# Reading a Binder Interface: Mitochondrial Inner Membrane Protease Subunit 2

The target is mitochondrial inner membrane protease subunit 2 from Poaceae, the grass family.

Target sequence: MARAWAAVRPLVNSCITGSLVGLTIADRYASVVAVDGESMYPTFKPQPTERALVEKLCLDRYNFSRGDVVVLRSPRDQALVVKRLIALPGDWIQVPEKQEIRQIPEGHCWVEGDNASLSWDSRDYGPVPLGLMQGRATHILWPPNRIGRIDRKMPEGRIMPGQ

Starting binder sequence: REREERERERRERRREREREERERLAAKGRVLFFKIFRIMLRMALTGESGLSLKEIALLFNFLFFLFFLFEAFFNYPFVDD

This is the structural model for those sequences.
Amino acid sequence: MARAWAAVRPLVNSCITGSLVGLTIADRYASVVAVDGESMYPTFKPQPTERALVEKLCLDRYNFSRGDVVVLRSPRDQALVVKRLIALPGDWIQVPEKQEIRQIPEGHCWVEGDNASLSWDSRDYGPVPLGLMQGRATHILWPPNRIGRIDRKMPEGRIMPGQ
Amino acid sequence: REREERERERRERRREREREERERLAAKGRVLFFKIFRIMLRMALTGESGLSLKEIALLFNFLFFLFFLFEAFFNYPFVDD
């Protein structure tokens, strides 16, 4: 039995270490979400439900780029939603249908769904605090024919970067 | 009003079916993981692998690392409109 203990102790330690590394990566660095709904069509298609890789490294200093697809908690109901980040703090944005230009407050961003007619976003509830951000969607992982990178996209002529 | 409630119910039913499918796939993955674990444990205890204890410990480390990444992939939340 001493031989079994000598083999078991290092194996147990290795299992614990591997488990901790795996859990840390999944908790702090990346996760997967299932994207439901039509607000980001055609970037995400509603049938079948697509799965996206979400990286969380951007949350340390809120290092988002304009045009990133982000996962955030909706200010309306605290549900997780996916939208495209259009403007950063200090940017000027032309608000559709109102023909007005607004500056994004510090600590806030402007998010819009790619499918404007079916999206409830900053066009409806205004700028969103950065603290609600949960991560950046970088890749579609499922279904297999959709696997690929999610590209940054920006609306033409609506954004003036802040100085 | 009633139309919006019916739409919400259909969405919840679809999510429930997807959760059930996800749980079935996760269960299959756990069965496979335990089969591999049992084989590796037998080889480690019998010494039949020819590998050093350090090499066996590295394989267990990697197996559990992959298992918890696999579990994280099957615990994904739904993201709404």

The structures here are computed, and every effect on binding described below comes from a structure prediction model, not from a laboratory test.

## Round 1: tyrosine for Arg14, threonine for Glu18, phenylalanine for Leu53, isoleucine for Phe78

The starting binder is the first working design, the one each set of swaps is compared with. Once tyrosine replaces Arg14, threonine Glu18, phenylalanine Leu53 and isoleucine Phe78, the binder is predicted to grip the target more loosely than the working design does. Arg14 and Glu18 sit in the binder's first helix, Leu53 in its second, and Phe78 in the strand near its end. Neither version is placed on the target with any confidence, so there are no reliable contacts to compare and no reason to offer. The working design stays as it was.

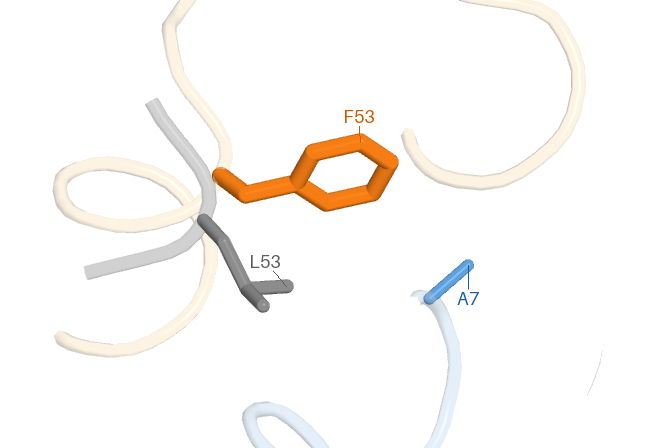
Phenylalanine in place of the binder's Leu53, with the old side chain in gray, the new one in orange and the target's Ala7 in blue; the old binder is laid onto the new pose. Each close-up shows one of several predicted models, with close polar atoms joined by dashes; the discussion ignores those that don't recur across predictions.

## Round 2: phenylalanine for Asn61, glycine for Phe64

If the binder takes on phenylalanine in place of Asn61 and glycine in place of Phe64, its engagement with the target is predicted to be greatly enhanced. Both positions lie in the second helix, and the binder now has a confident modelled pose. Phe61 packs against the target's Ser14, Thr17, Gly18 and Val21, all on one target helix, while the backbone of Gly64 hydrogen-bonds to the target's Ser19. A plausible reading is that a large aromatic ring suits this helix surface where a polar asparagine does not, and that tiny glycine lets the two helices come close. The swaps arrive together, so neither can claim the gain alone. Both are carried forward.

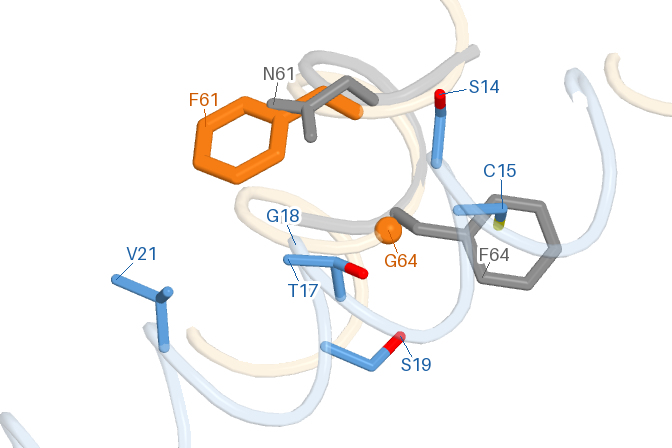
Phenylalanine in place of Asn61 and glycine in place of Phe64, with the target's Ser14, Cys15, Thr17, Gly18, Ser19 and Val21.

## Round 3: leucine for Val79, proline for Asp81

Carrying leucine in place of Val79 and proline in place of Asp81, the binder is predicted to attach to the target less firmly. Val79 belongs to the binder's strand, which pairs with target strands. Leu79 keeps the backbone hydrogen bonds with the target's Ala34 and Asp36, and even adds packing on Val35 and Val71. Position 81 changes much more. Asp81 has hydrogen bonds involving the target's Asp36, Glu38, Ser39 and Lys83; Pro81 keeps only packing on Gly37. The loss of a charged, polar side chain at this spot probably contributes. Neither swap is kept.

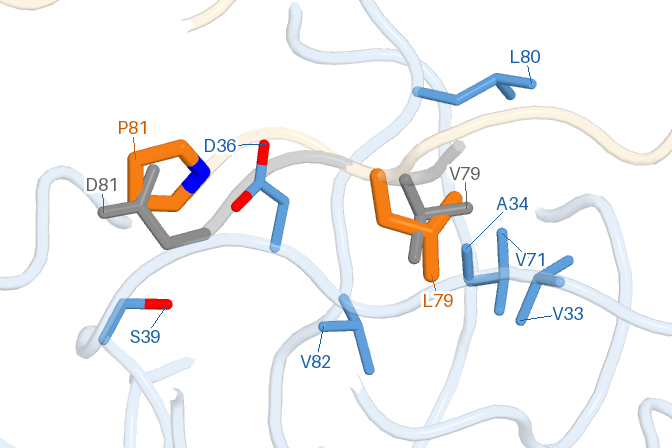
Leucine in place of Val79 and proline in place of Asp81, with the target's Val33, Ala34, Asp36, Ser39, Val71, Leu80 and Val82.

## Round 4: methionine for Phe78, isoleucine for Asp81

Assuming the binder acquires methionine in place of Phe78 and isoleucine in place of Asp81, the complex is predicted to be less stable. Met78 still packs on the target's Ala34 and also reaches Asp36. Ile81 retains the backbone pairing with Asp36, but the hydrogen bonds to Glu38, Ser39 and Lys83 disappear. Again, a greasy side chain seems a poor replacement for aspartate among polar neighbors. Nearby, the binder's Pro77 also loses its contacts with the target's Val33 and Ala34, so the blame cannot be pinned on one swap. The working design is unchanged.

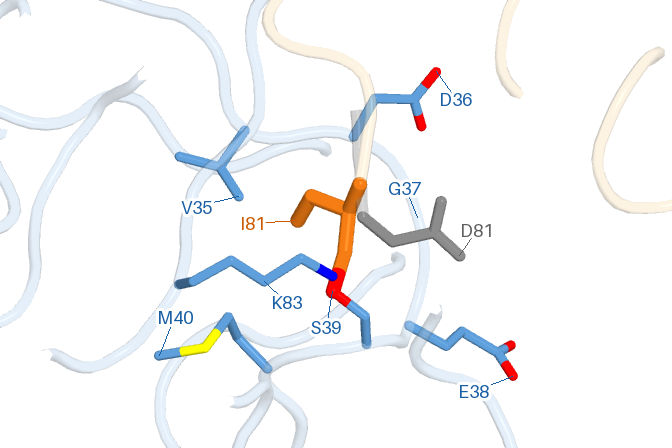
Isoleucine in place of Asp81, with the target's Val35, Asp36, Gly37, Glu38, Ser39, Met40 and Lys83.

## Round 5: valine for Ile56, tyrosine for Phe68

Predicted affinity of the binder for the target following valine in place of Ile56 and tyrosine in place of Phe68, with the working design as reference, decreases. Both residues are in the second helix. Val56 still packs on the target's Leu11, and Tyr68 still packs on Ser19, Gly22 and Leu23, just as Phe68 does. Tyrosine's added hydroxyl makes the side chain more polar in a largely nonpolar setting, which may matter, but the listed contacts at both positions are the same before and after and do not settle the question. Both swaps are dropped.

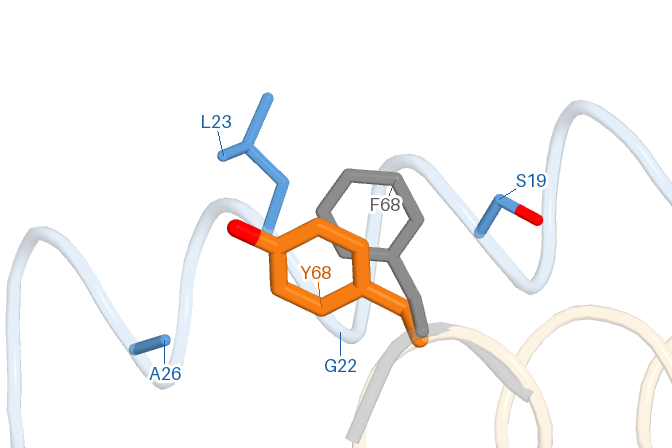
Tyrosine in place of Phe68, with the target's Ser19, Gly22, Leu23 and Ala26.

## Round 6: isoleucine for Phe68, proline for Tyr76

Binding to the target under isoleucine in place of Phe68 and proline in place of Tyr76 is predicted to be improved. Ile68 keeps the same three partners on the target: Ser19, Gly22 and Leu23. In the loop before the strand, Tyr76 gives up its hydrogen bond and packing with the target's Arg51, while Pro76 still packs on Val32, Val33 and Ala34. Meanwhile the binder's Phe73 gains packing on Arg51 and a hydrogen bond to it from its own backbone. One possibility is that the smaller proline leaves Phe73 freer to use Arg51, though the two swaps are not separated. Both join the working design.

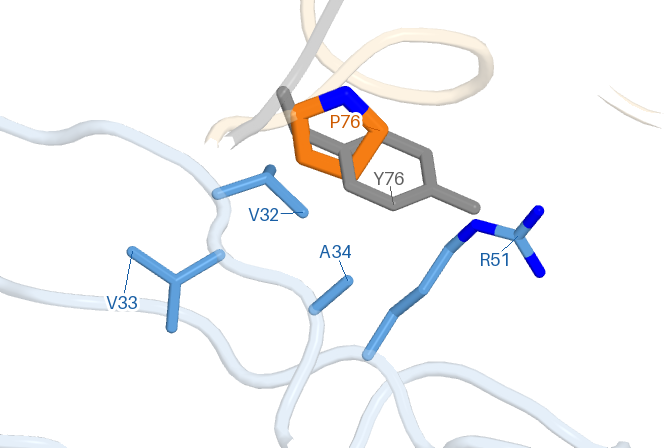
Proline in place of Tyr76, with the target's Val32, Val33, Ala34 and Arg51.

## Round 7: glutamine for Arg22, isoleucine for Arg38, glutamine for Leu53, phenylalanine for Ile56

Once glutamine replaces Arg22, isoleucine Arg38, glutamine Leu53 and phenylalanine Ile56, the binder is predicted to grip the target more tightly than the working design does. Arg22, in the first helix, sits close to the target's Arg51, two like charges together; neutral Gln22 only grazes it. In the second helix, Leu53 merely brushes the target's Leu11, whereas the side chain of Gln53 hydrogen-bonds to the backbone of Ala7. Phe56 touches Leu11 more lightly than Ile56 does, and position 38 has no steady target contact either way. Relief of charge repulsion probably helps, but four swaps share the result. All four are carried forward.

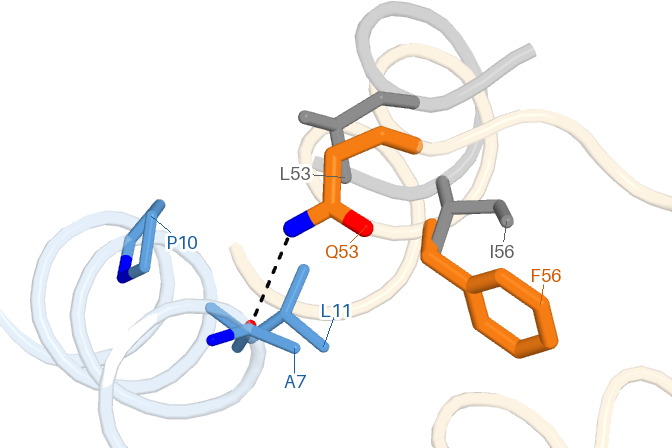
Glutamine in place of Leu53 and phenylalanine in place of Ile56, with the target's Ala7, Pro10 and Leu11.

## Round 8: asparagine for Ala72, histidine for Phe73

If the binder takes on asparagine in place of Ala72 and histidine in place of Phe73, its engagement with the target is predicted to be impaired. Ala72 only grazes the target's Val32; Asn72 grazes Val32 and Ala26. His73 keeps every contact Phe73 has: packing on Arg51 and Trp142, and the backbone hydrogen bond to Arg51. The contact list therefore leaves the drop largely unexplained, although histidine's ring is more polar than phenylalanine's and may pack less favorably. The working design keeps Ala72 and Phe73.

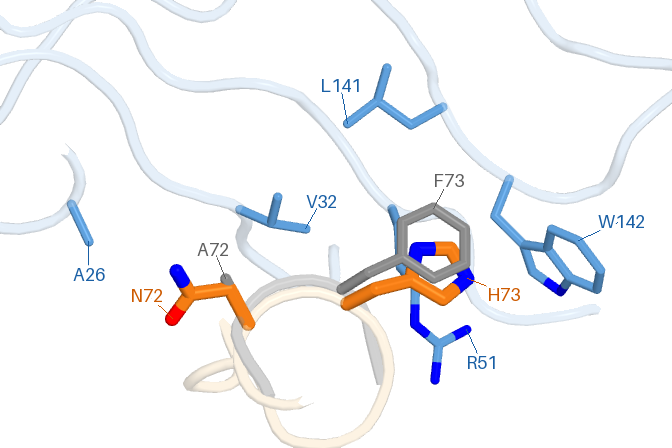
Asparagine in place of Ala72 and histidine in place of Phe73, with the target's Ala26, Val32, Arg51, Leu141 and Trp142.

## Round 9: methionine for Phe61, leucine for Ile68, histidine for Phe73

Carrying methionine in place of Phe61, leucine in place of Ile68 and histidine in place of Phe73, the binder is predicted to attach to the target far less firmly. The confident placement itself is lost, so the new side chains have no dependable contacts to describe. What is given up is clear: Phe61 against Ser14, Thr17, Gly18 and Val21, Ile68 against Ser19, Gly22 and Leu23, and Phe73 against Arg51 and Trp142. Removing two aromatic rings from the interface is a likely factor, but the round cannot say which swap costs most. None is kept.

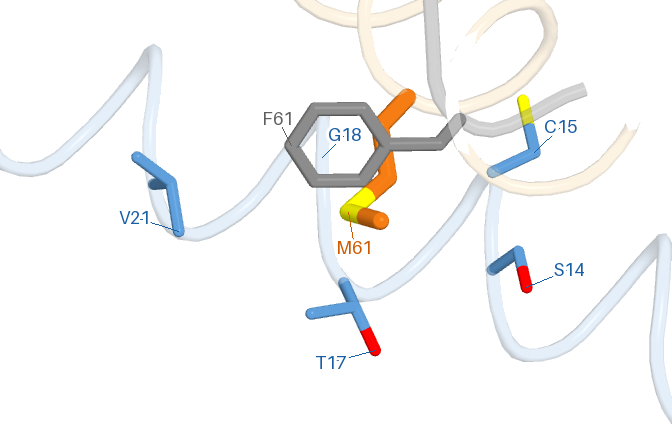
Methionine in place of Phe61, with the target's Ser14, Cys15, Thr17, Gly18 and Val21.

## Round 10: isoleucine for Phe37, tyrosine for Val79, tryptophan for Asp81

Assuming the binder acquires isoleucine in place of Phe37, tyrosine in place of Val79 and tryptophan in place of Asp81, the complex is predicted to be less stable. Phe37, in the first helix, packs on the target's Cys15; Ile37 finds no steady partner. Val79 packs on Val33 and on the target's Leu80, Val81 and Val82, with backbone bonds to Ala34 and Asp36, and Tyr79 reduces all this to light touches. Trp81 likewise only skims its surroundings. Bulky aromatic rings probably fit this strand edge poorly. The working design stands.

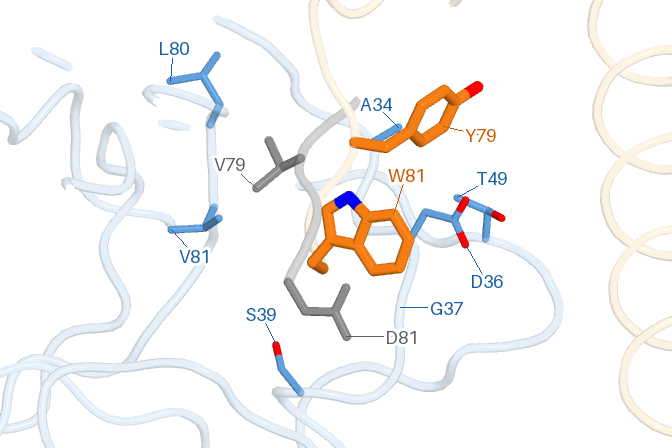
Tyrosine in place of Val79 and tryptophan in place of Asp81, with the target's Ala34, Asp36, Gly37, Ser39, Thr49, Leu80 and Val81.

## Round 11: alanine for Glu18, arginine for Gln22, tyrosine for Phe73

Predicted affinity of the binder for the target following alanine in place of Glu18, arginine in place of Gln22 and tyrosine in place of Phe73, with the working design as reference, decreases. Glu18 hydrogen-bonds to the target's Thr49, and Ala18 is too short to keep any steady contact. Arg22 restores the like charge beside the target's Arg51. Tyr73 only grazes Arg51, Leu141 and Trp142, losing the firmer packing and backbone hydrogen bond of Phe73. Each change could plausibly hurt, and the round does not rank them. All three are set aside.

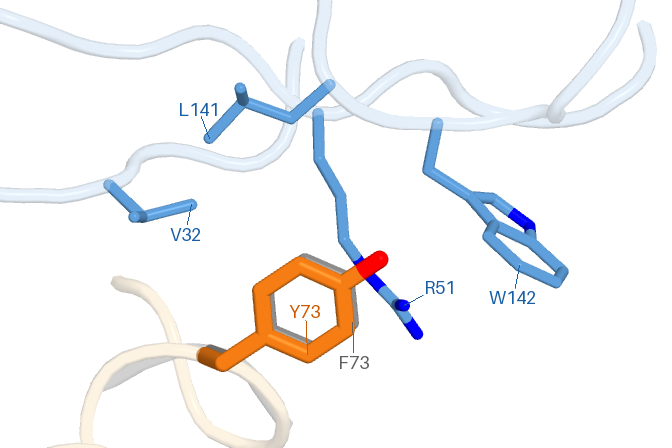
Tyrosine in place of Phe73, with the target's Val32, Arg51, Leu141 and Trp142.

## Round 12: phenylalanine for Glu18, glutamine for Ala57, methionine for Phe74

Binding to the target under phenylalanine in place of Glu18, glutamine in place of Ala57 and methionine in place of Phe74 is predicted to be improved. Phe18 trades the hydrogen bond to the target's Thr49 for packing on the same residue. Gln57, in the second helix, packs on Pro10 and Leu11, where Ala57 only brushes Leu11 and Ser14. Met74 touches Arg51 as lightly as Phe74 does. The longer side chain at 57 likely accounts for its fuller contact, but the gain belongs to the set. All three swaps are carried forward.

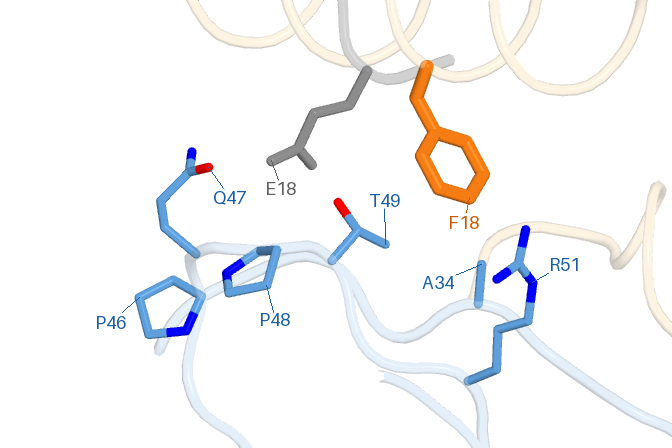
Phenylalanine in place of Glu18, with the target's Ala34, Pro46, Gln47, Pro48, Thr49 and Arg51.

## Round 13: leucine for Gln53, tyrosine for Pro76

Once leucine replaces Gln53 and tyrosine replaces Pro76, the binder is predicted to grip the target more loosely than the working design does. Leu53 packs on the target's Leu11 but cannot make the side-chain hydrogen bond that Gln53 forms with the backbone of Ala7. Tyr76 packs on Val32, Ala34 and Arg51 and loses Val33. Losing a polar side chain at 53 may be part of the cost; the two swaps remain entangled. The working design keeps Gln53 and Pro76.

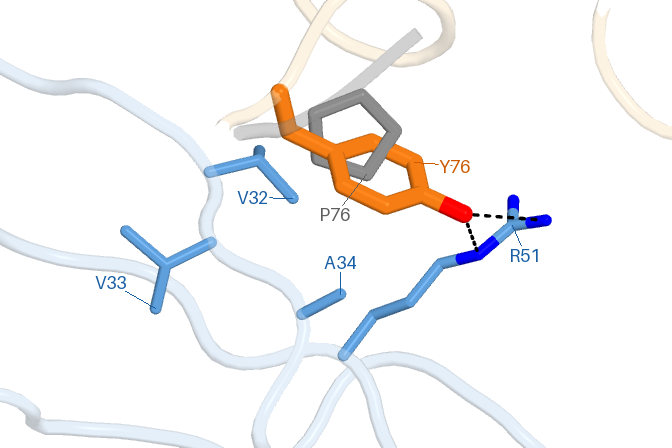
Tyrosine in place of Pro76, with the target's Val32, Val33, Ala34 and Arg51.

## Round 14: isoleucine for Phe60, glutamate for Gly64

If the binder takes on isoleucine in place of Phe60 and glutamate in place of Gly64, its engagement with the target is predicted to be impaired. Ile60 packs on the target's Ser14 and Cys15 but no longer on Leu11. Glu64 gains packing on Cys15, Gly18 and Ser19 and still hydrogen-bonds to Ser19, yet the neighboring Phe61 and Phe65 each lose a contact. The larger, charged side chain may crowd a tight spot, so more contacts at one position need not mean a better interface. Neither swap is kept.

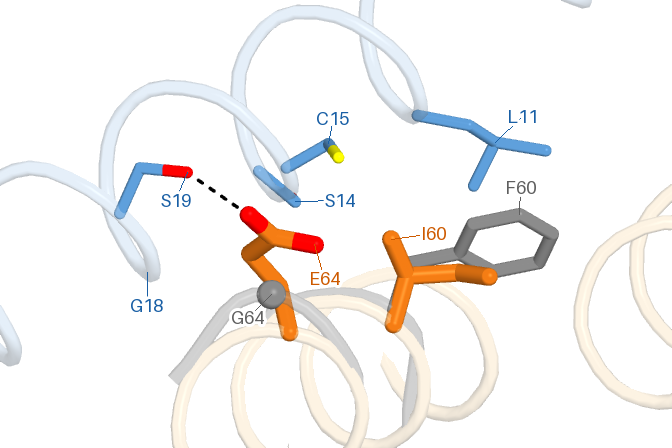
Glutamate in place of Gly64 and isoleucine in place of Phe60, with the target's Leu11, Ser14, Cys15, Gly18 and Ser19.

## Round 15: arginine for Gln22, arginine for Gln57

Carrying arginine in place of Gln22 and arginine in place of Gln57, the binder is predicted to attach to the target with about equal firmness. Gln22 hydrogen-bonds to the target's Arg51, while Arg22 only grazes it. Arg57 still packs on Pro10 but releases Leu11. These losses look modest, and the two positions seem tolerant when changed together. With no clear gain, the working design stays as it is.

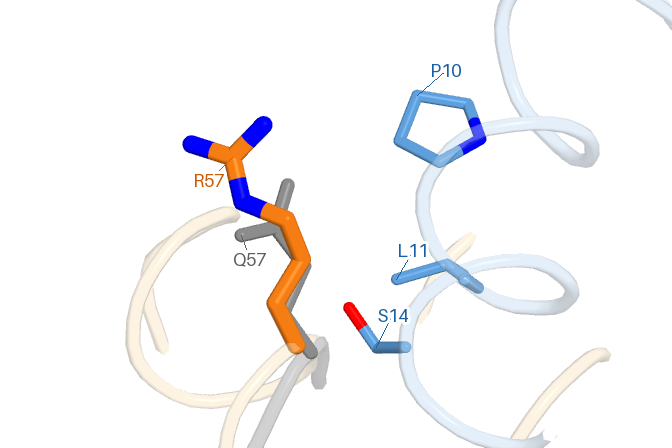
Arginine in place of Gln57, with the target's Pro10, Leu11 and Ser14.

## Round 16: arginine for Phe18, isoleucine for Phe61, lysine for Pro76

Assuming the binder acquires arginine in place of Phe18, isoleucine in place of Phe61 and lysine in place of Pro76, the complex is predicted to be less stable. Arg18 forms a salt bridge with the target's Asp36, but the binder's Arg14 loses its own with that same residue. Ile61 packs only on Ser14, giving up Thr17, Gly18 and Val21, and Lys76 has no steady target contact. The smaller, nonaromatic side chain at 61 probably covers less of the helix. All three swaps are dropped.

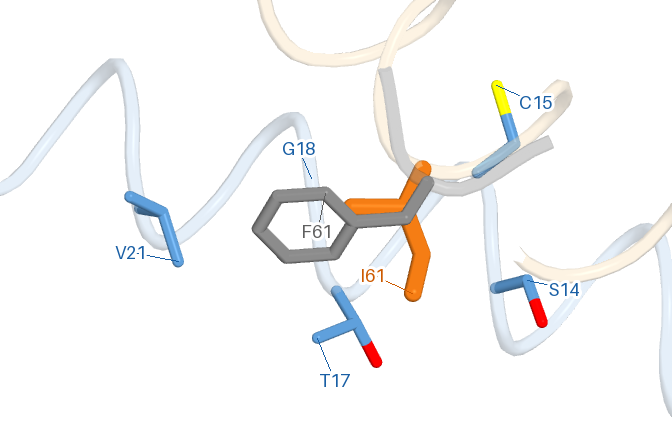
Isoleucine in place of Phe61, with the target's Ser14, Cys15, Thr17, Gly18 and Val21.

## Round 17: leucine for Phe56, phenylalanine for Gly64, arginine for Ile68

Predicted affinity of the binder for the target following leucine in place of Phe56, phenylalanine in place of Gly64 and arginine in place of Ile68, with the working design as reference, decreases sharply. Leu56 packs on the target's Leu11 more fully than Phe56 does. Phe64 packs on Ser19 and Leu23 but loses the backbone hydrogen bond to Ser19. Arg68 gains a salt bridge with Asp27 while leaving Ser19 and Gly22. Elsewhere, the binder's Phe37, Leu41 and Leu45 lose their packing. Bulk at 64 and charge at 68 are reasonable suspects, not separable ones. The working design is unchanged.

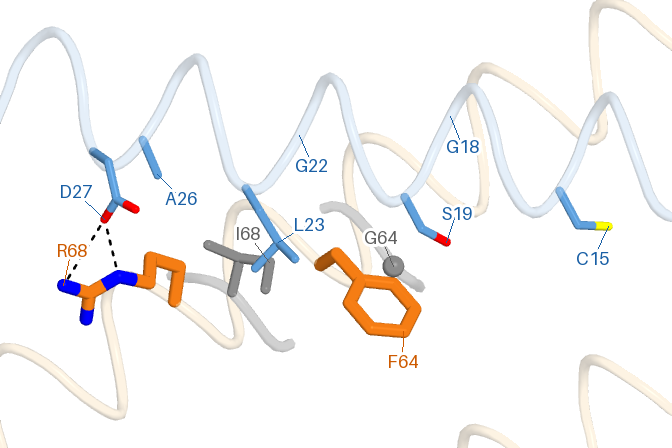
Arginine in place of Ile68 and phenylalanine in place of Gly64, with the target's Cys15, Gly18, Ser19, Gly22, Leu23, Ala26 and Asp27.

## Round 18: proline for Leu41, isoleucine for Leu45

Binding to the target under proline in place of Leu41 and isoleucine in place of Leu45 is predicted to be impaired. Both leucines, in the first helix, pack on the target's Val8. Ile45 still does, whereas Pro41 only grazes Val8 and Leu11. Proline's smaller side chain may cover less of this nonpolar patch, though the swaps are tested only as a pair. Both leucines stay.

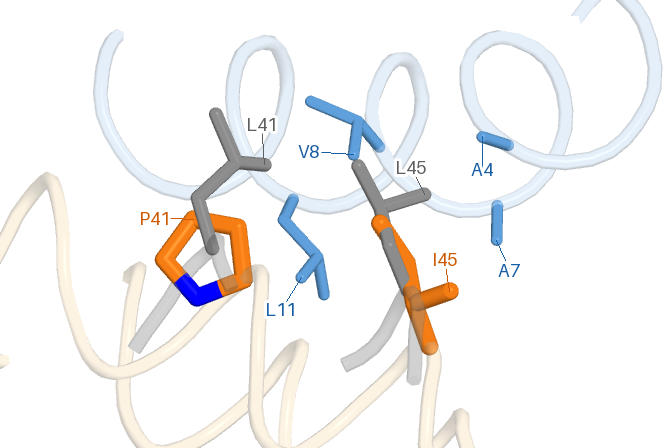
Isoleucine in place of Leu45 and proline in place of Leu41, with the target's Ala4, Ala7, Val8 and Leu11.

## The overall best

The best design is the one reached in round 12, predicted to bind far better than the starting binder. It carries the swaps kept from rounds 2, 6, 7 and 12.

Final binder sequence: REREERERERRERRRERFREEQERLAAKGRVLFFKIFIIMLRMALTGESGLSQKEFQLLFFFLGFLFILFEAFMNPPFVDD

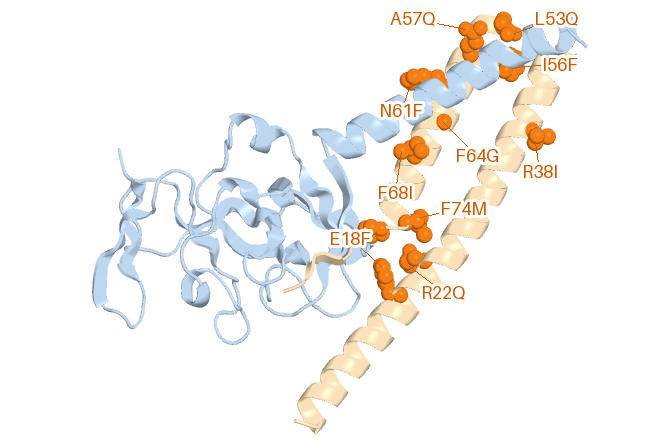
The whole final complex, with the target in pale blue, the binder in pale orange, and the side chains that differ from the start as orange spheres.

## What this target wants from a binder

The predictions favor a binder whose second helix lies along the target's helix from Ala7 to Ile25. Phenylalanine at 61 is the best-supported choice there: asparagine, methionine and isoleucine all belong to weaker versions, though always alongside other changes. Position 64 favors glycine, since phenylalanine and glutamate both appear in poorer designs. Position 68 favors an uncharged, nonpolar side chain, with isoleucine the best tried. Phenylalanines at 37 and 60, leucines at 41 and 45, and glutamine at 53 complete this face, on thinner evidence.

The second region is the target's strand edge, from Val32 to Asp36, with Arg51 nearby. Valine at 79 and aspartate at 81 are favored over every replacement tried, and proline at 76 over tyrosine and lysine. Phenylalanine at 73 does better than histidine or tyrosine in the sets tested. At 18, phenylalanine is part of the best set, while positions 22 and 57 seem more forgiving.

What to avoid, as far as these predictions go, is bulk at 64, charge at 68, greasy replacements for Asp81, and large rings at 79. A new salt bridge or extra packing is no guarantee either: several weaker designs gain one while losing contacts elsewhere. Because nearly every round mixes swaps, these are preferences to test one at a time, not settled rules.